Client: My target is a 2Fe-2S ferredoxin-type domain-containing protein from Hymenobacteraceae: MPNLVVQNLANRVVKVAQGQTLLKALQADYIDWMHACGAKGRCTTCRLVVVEGLQHFGPLTESEEKCRAKGRLNDNERLACQCTLTGGDAIGLVPEQTKLPHLTYTD

My starting design is an 81-residue minibinder: SLFLRRLERRLRREFRRIIDDVPDEDLEREFRDHLEFLREVHEARRGEDRLELERYLEAKARAIIREIRAAAEKLRRRARQ

This is the structural model for those sequences.
Amino acid sequence: MPNLVVQNLANRVVKVAQGQTLLKALQADYIDWMHACGAKGRCTTCRLVVVEGLQHFGPLTESEEKCRAKGRLNDNERLACQCTLTGGDAIGLVPEQTKLPHLTYTD
Amino acid sequence: SLFLRRLERRLRREFRRIIDDVPDEDLEREFRDHLEFLREVHEARRGEDRLELERYLEAKARAIIREIRAAAEKLRRRARQ
């Protein structure tokens, strides 16, 4: 079972089941993560900046491809409400713009 | 609630100003999703500390506006070619 490490949340380790989106895995561990469109894949507020293990993610979804085409999702970013881990572990971080006020970030 | 209605009214006003010169159906749909989800969160967390919930919703609202403003700017750049 792959692990996601959220680097700027004190290296919090989250287990991600096969086929489970990162957002669902984060929610299962009670980690608040911004998803302002309600996880519909129509906004980019749930994006994760991937520090390491980008090759371990499942394929880009149609929603992610659309966001990338519009310049709203960078090559090193994935939408947590859409993406999965299929090939191994990853390290990512919460973008400054989508940090939540009740969480303490370590960067 | 009065807080939520004021927040939504403010967000609608800001949204209209942002997209006035670059109307986009995808951004309209995105914005409707944002408003719908704010209402869902507000209802789901009704029993929580009111001030904490309001602070949380304000943070979401600020993120929404930042994202839409950035998206609209990208549309403006494309229109200028």

What does the site look like?

Consultant: It is mostly loops. The binder's helix 2 lies along target residues H35 to C43, and its acidic side chains pair with the target's K40, R42, K70 and R72. Helix 3 reaches the target's M34, T44, T45 and R47, along with the stretches A69 to R72 and Q97 to H102. These structures and every effect on binding are computed, so treat them as plausible estimates rather than measurements.

Client: With the start as our working design, what about a mutant with E30L, D33E and E67D?

Consultant: It is predicted to bind far more weakly. Originally, binder E30 forms a salt bridge with target R72, D33 with K40 and R42, and E67 with R47. The mutant has no reliable placement, and the blame can't be divided among the swaps.

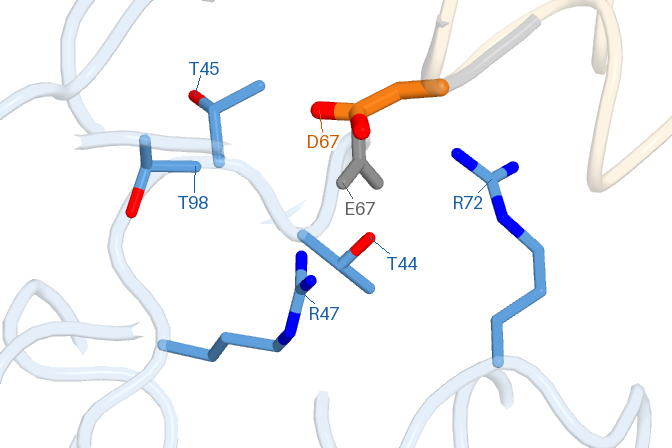
E67D laid onto the earlier pose near target T44, T45, R47, R72 and T98, with the old side chain gray, the new one orange and target residues blue. Only one of the repeated predictions is pictured each time, with dashes for its possible hydrogen bonds; the discussion ignores those that don't recur across predictions.

Client: How does D33P fare?

Consultant: The predicted effect is strongly negative. Binder D33 rests against target C37 while pairing with K40 and R42. Proline removes the charge and probably distorts helix 2, and no convincing complex emerges.

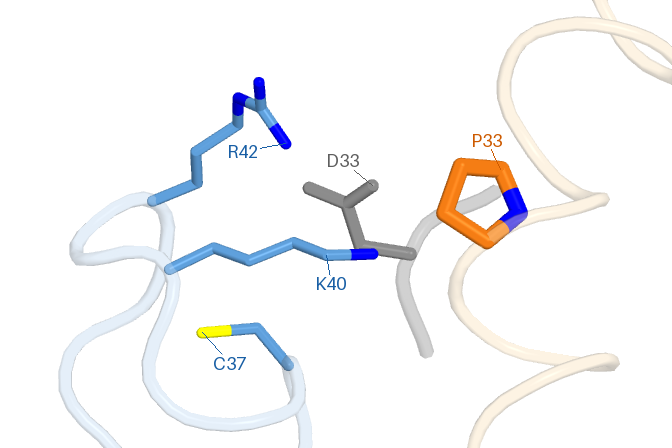
D33P laid onto the earlier pose, with target C37, K40 and R42.

Client: And D33N, F37T and E67A together?

Consultant: That mutant is expected to be a weaker binder. It sits differently: N33 and T37 both meet target Q97, leaving the loop from H35 to R42, while A67 has no lasting partner. Each swap removes a charge or a ring that may have held the original arrangement.

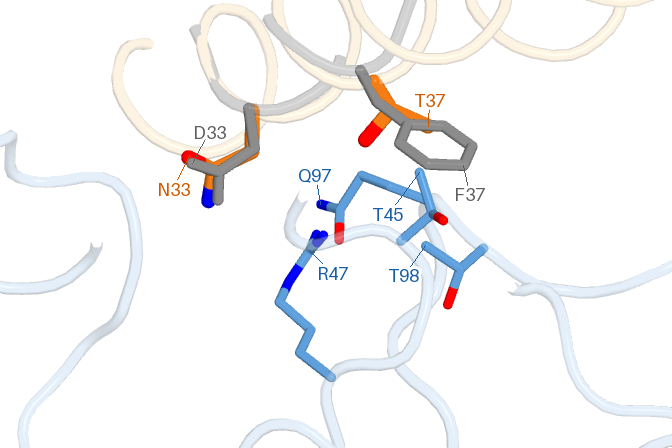
F37T and D33N, with the old binder laid onto the new pose near target T45, R47, Q97 and T98.

Client: What happens with E36D and I64K?

Consultant: They are expected to hurt badly. Binder E36 pairs with target K40, and binder I64 touches target A36. The mutant's position is uncertain, but a shorter acid may fall out of reach, and lysine brings charge to a nonpolar contact.

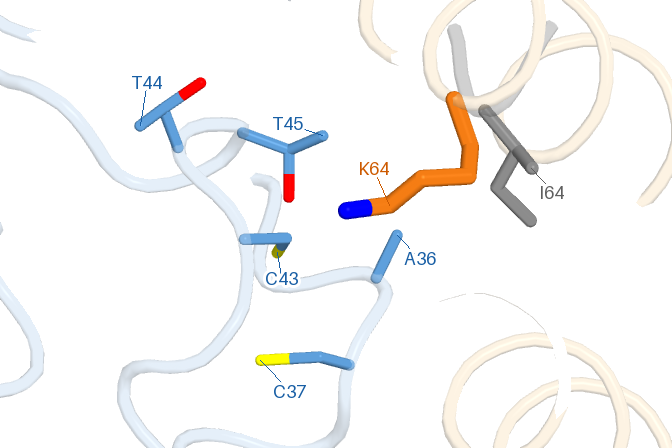
I64K laid onto the earlier pose, with target A36, C37, C43, T44 and T45.

Client: F37M with E67T?

Consultant: Much weaker binding is predicted, with no dependable pose. The binder loses the ring lying across target H35 to G38, and the acid that hydrogen-bonds to target T44 and pairs with R47. Either loss could matter.

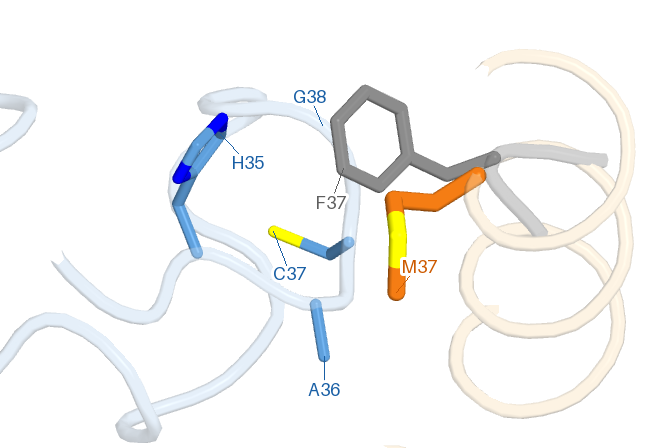
F37M laid onto the earlier pose, with target H35, A36, C37 and G38.

Client: What does R45F do?

Consultant: Its predicted effect is sharply negative. Binder R45, on helix 2, has no consistent contact with the target, and the mutant can't be placed with confidence, so the contacts don't explain this result.

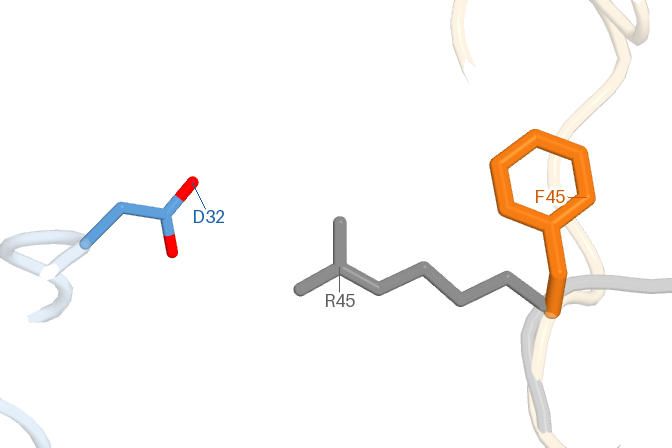
R45F laid onto the earlier pose, with target D32.

Client: How about D33W?

Consultant: This mutant is expected to be a much weaker binder. Tryptophan can't replace the salt bridges to target K40 and R42, and its bulk may crowd that loop. No clear binding mode appears.

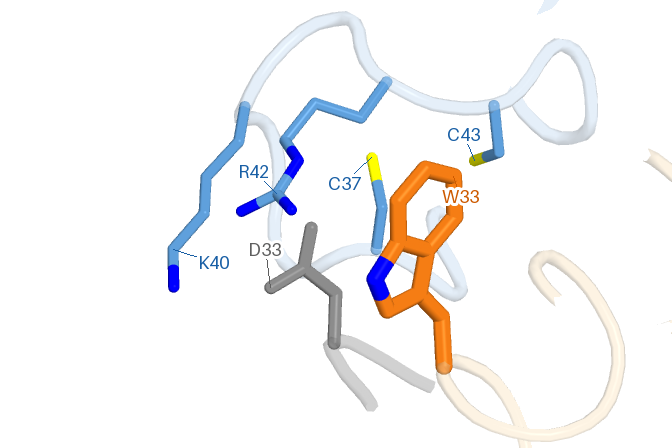
D33W with target C37, K40, R42 and C43.

Client: And D33M?

Consultant: That is also expected to hurt greatly, leaving the pose unresolved. Methionine is flexible and comfortable in helices, which suggests that the shared problem is losing the charge facing target K40 and R42.

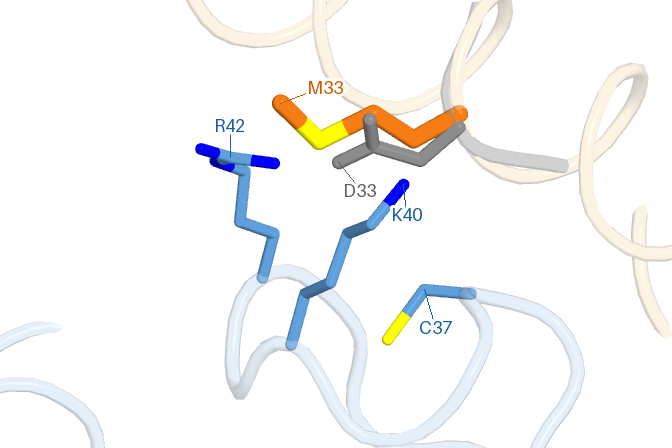
D33M laid onto the earlier pose, with target C37, K40 and R42.

Client: What about F37L alone?

Consultant: It is predicted to bind much more weakly, with no trustworthy placement. Leucine is still hydrophobic, so the target's H35 to G38 stretch probably favors the broad, flat face of phenylalanine.

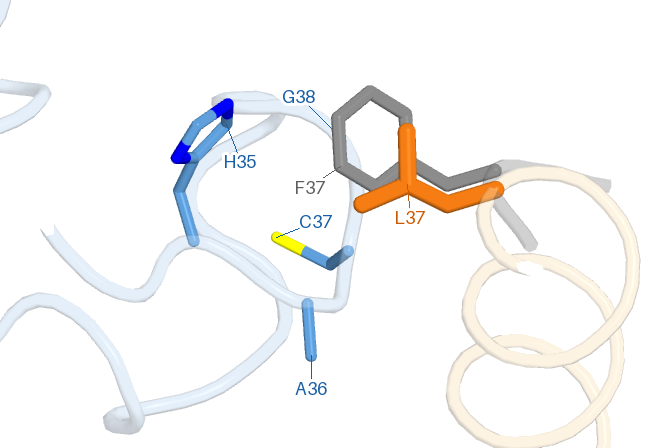
F37L with target H35, A36, C37 and G38.

Client: How does K74L fare?

Consultant: It is predicted to bind more tightly, and it becomes the working design. On helix 3, K74 touched target G71 and hydrogen-bonded to its backbone. Leucine gives up that bond but lies against both G71 and R72. Binder E67 also gains a salt bridge to target R72 and packing against T44. Removing a positive charge beside an arginine plausibly lets this region settle.

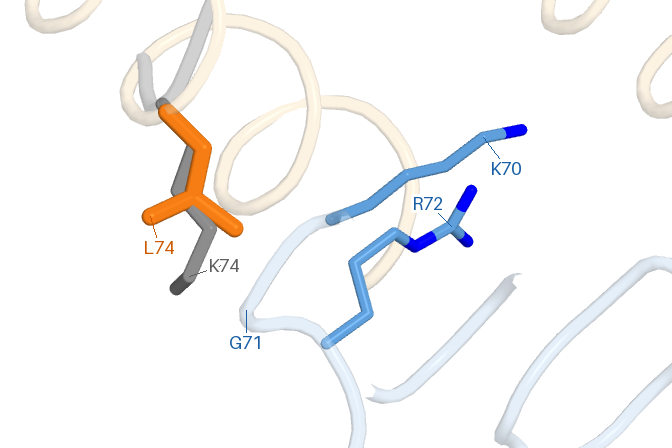
K74L with target K70, G71 and R72.

Client: What do D33Y and Y56L do on that background?

Consultant: Their predicted effect is very negative. Binder Y33 still touches target R42 but loses both salt bridges, and L56 gives up the tyrosine's contacts with target L100 and H102. Binder R29 and E36 lose their partners too. Both sides of the interface seem to suffer.

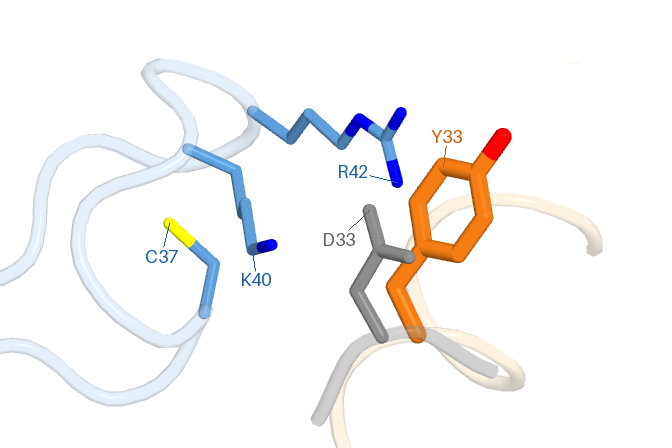
D33Y with target C37, K40 and R42.

Client: And L74R?

Consultant: It is expected to be a far weaker binder, so L74 stays. Arginine restores the hydrogen bond to the backbone of target G71, but target R72 loses both the leucine's packing and its bridge to binder E67. That supports the idea that positive charge is unwelcome here.

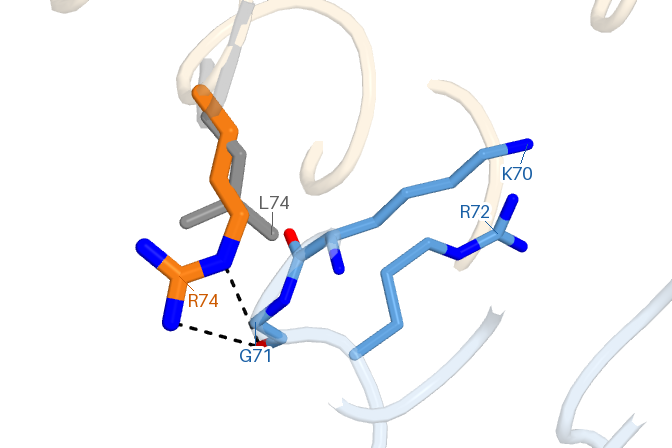
L74R with target K70, G71 and R72.

Client: What about D20A?

Consultant: Predicted binding is essentially unchanged. Neither side chain at this helix 1 position keeps contact with the target, and the working design retains D20.

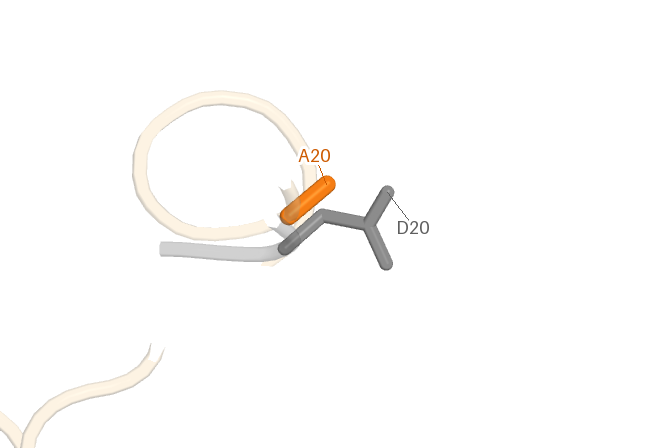
D20A, with no target residue close enough to be drawn.

Client: How about R29Y, R66Y and E67D?

Consultant: This mutant is expected to be a much stronger binder, and all three swaps enter the working design. Binder R29 sat close to target R42, positive against positive, whereas Y29 makes no regular contact. Binder Y66 still lies against target Q97, without the arginine's hydrogen bond to its backbone. Binder D67 keeps the bridges to target R47 and R72 and adds a hydrogen bond to the backbone of T44. Meanwhile, binder D33 loses some packing, and E36 its bridge to target K40. Relief of repulsion may contribute, but no swap is isolated. E67D also appeared in the first mutant, which shows how little a group's outcome says about one member.

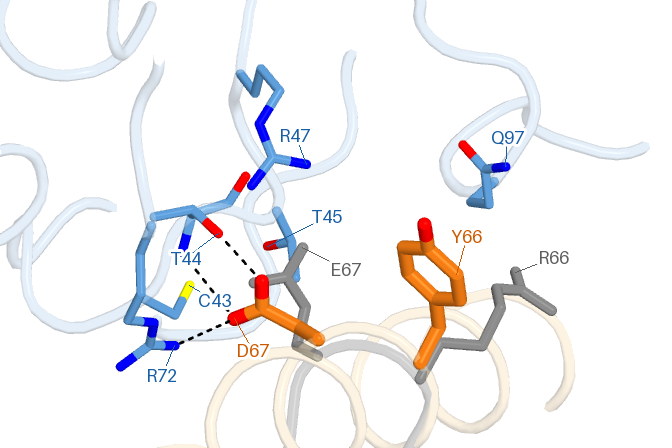
E67D and R66Y with target C43, T44, T45, R47, R72 and Q97.

Client: What happens with A63I and D67E?

Consultant: The pair is expected to help, and both are carried forward. Binder I63 keeps alanine's contact with target M34 and extends to T98, perhaps filling spare room. Binder E67 still hydrogen-bonds to target T44 and pairs with R47, though the backbone bond and the R72 bridge go. Elsewhere, binder Y56 gains a hydrogen bond to target D32, and packing around target C37 shifts from binder H34 and F37 to D33. Neither swap can claim the gain alone.

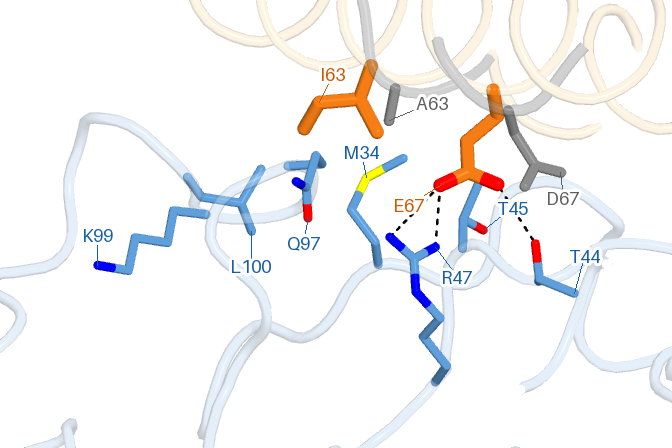
D67E and A63I with target M34, T44, T45, R47, Q97, K99 and L100.

Client: E30Y with E67Q?

Consultant: That mutant is predicted to bind far more weakly. The bridges to target R72 and R47 vanish and the binder moves, putting Y30 against target H35 and A36, and Q67 against target D32, L100 and H102. One or both acids probably help set its orientation.

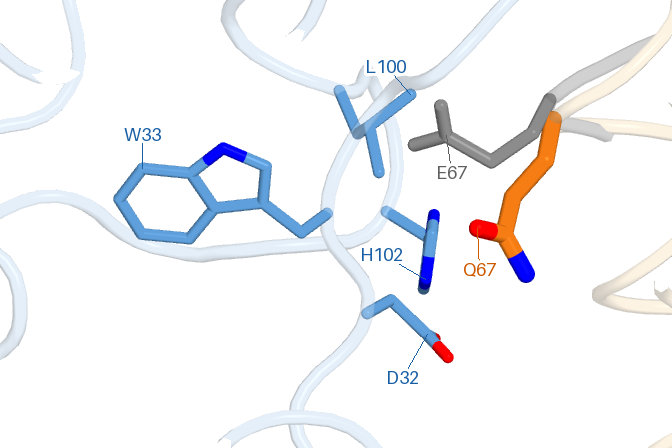
E67Q, with the old binder laid onto the new pose near target D32, W33, L100 and H102.

Client: And E30K, L74Y and R78T?

Consultant: The predicted effect is heavily negative, without a credible pose. Binder K30 would put positive charge beside target R42 and R72. The other swaps replace the leucine against target G71 and R72, and the arginine bonded to the backbone of target K70. Repulsion is a likely cause, though any of the three could contribute.

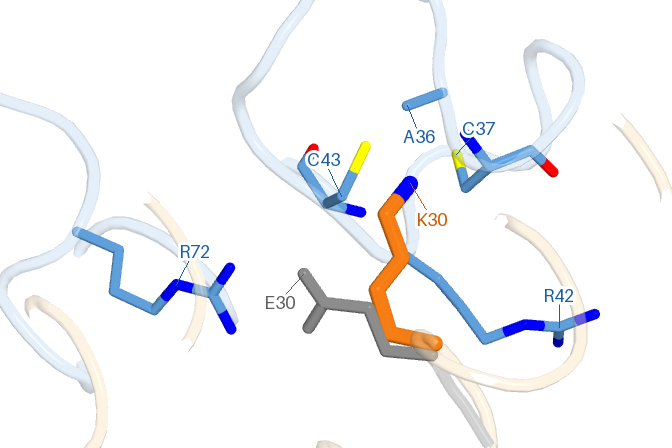
E30K laid onto the earlier pose, with target A36, C37, R42, C43 and R72.

Client: What about D33N with I63R?

Consultant: They are expected to hurt severely. The binder repositions, with N33 only grazing target K40. Binder R63 leaves target M34 and T98 to pair with D32 and touch L100. That new salt bridge apparently can't make up for the losses.

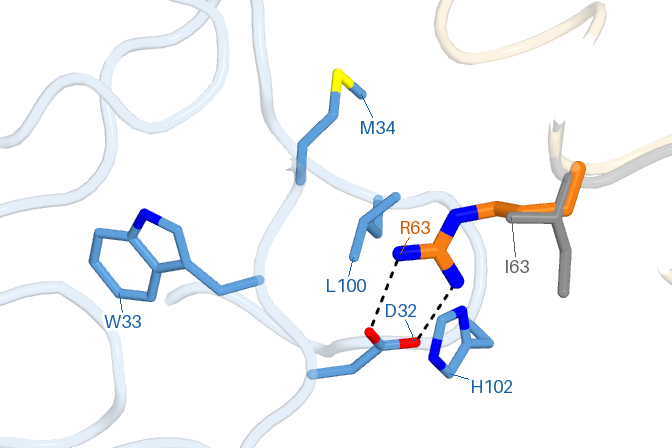
I63R, with the old binder laid onto the new pose near target D32, W33, M34, L100 and H102.

Client: How does H34V fare?

Consultant: It is expected to be a much weaker binder. On helix 2, H34 nestles against target A36 and C43 and hydrogen-bonds to the A36 backbone. Valine's side chain is shorter and can't make that bond, which may be why no settled pose emerges.

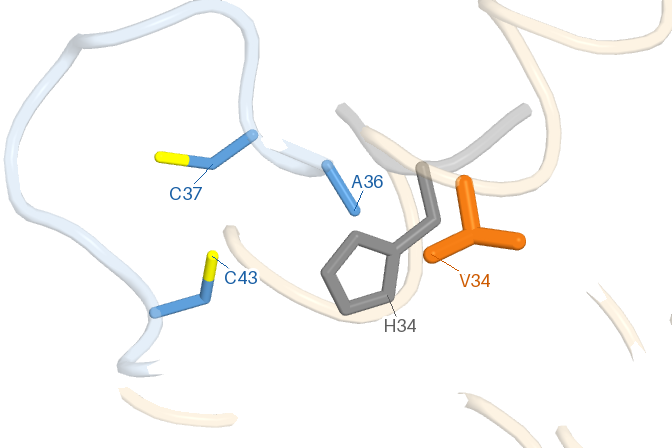
H34V laid onto the earlier pose, with target A36, C37 and C43.

Client: Which design comes out best overall?

Consultant: The one carrying R29Y, A63I, R66Y and K74L, with position 67 back at glutamate. It is predicted to bind far more tightly than the start, with a confidently modelled interface.

Its sequence is: SLFLRRLERRLRREFRRIIDDVPDEDLEYEFRDHLEFLREVHEARRGEDRLELERYLEAKARIIIYEIRAAAELLRRRARQ

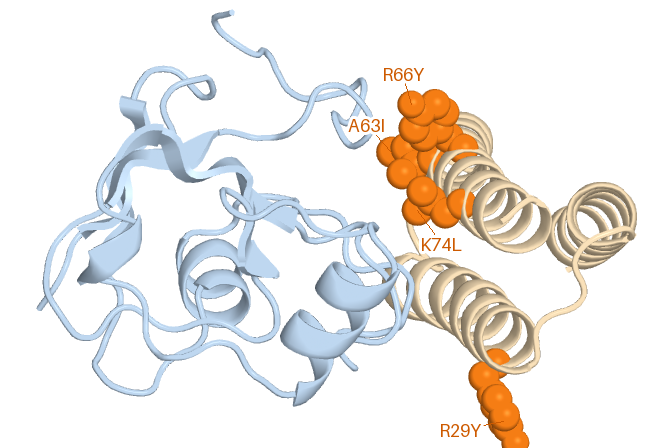
The whole final complex, with the target pale blue, the binder pale orange and side chains that differ from the start as orange spheres.

Client: So what does this target want from a binder?

Consultant: The predictions favor acids facing its basic residues: binder D33 for target K40 and R42, E30 for R72, and glutamate or aspartate at 67 for R47 and T44. The case for D33 is firmest, since the others change only in combinations. Against the target loop around A36, they favor the binder's hydrogen-bonding H34 and aromatic F37.

On helix 3, they favor leucine at 74 over lysine or arginine. Grouped swaps give more tentative support to isoleucines at 63 and 64, tyrosines at 56 and 66, and an uncharged residue at 29 on helix 2.

They argue against removing those acids, replacing the rings at 34 and 37 with aliphatic side chains, or putting positive charge beside the target's arginines or nonpolar patches. They also favor keeping binder R45 over phenylalanine, although no contact shows why.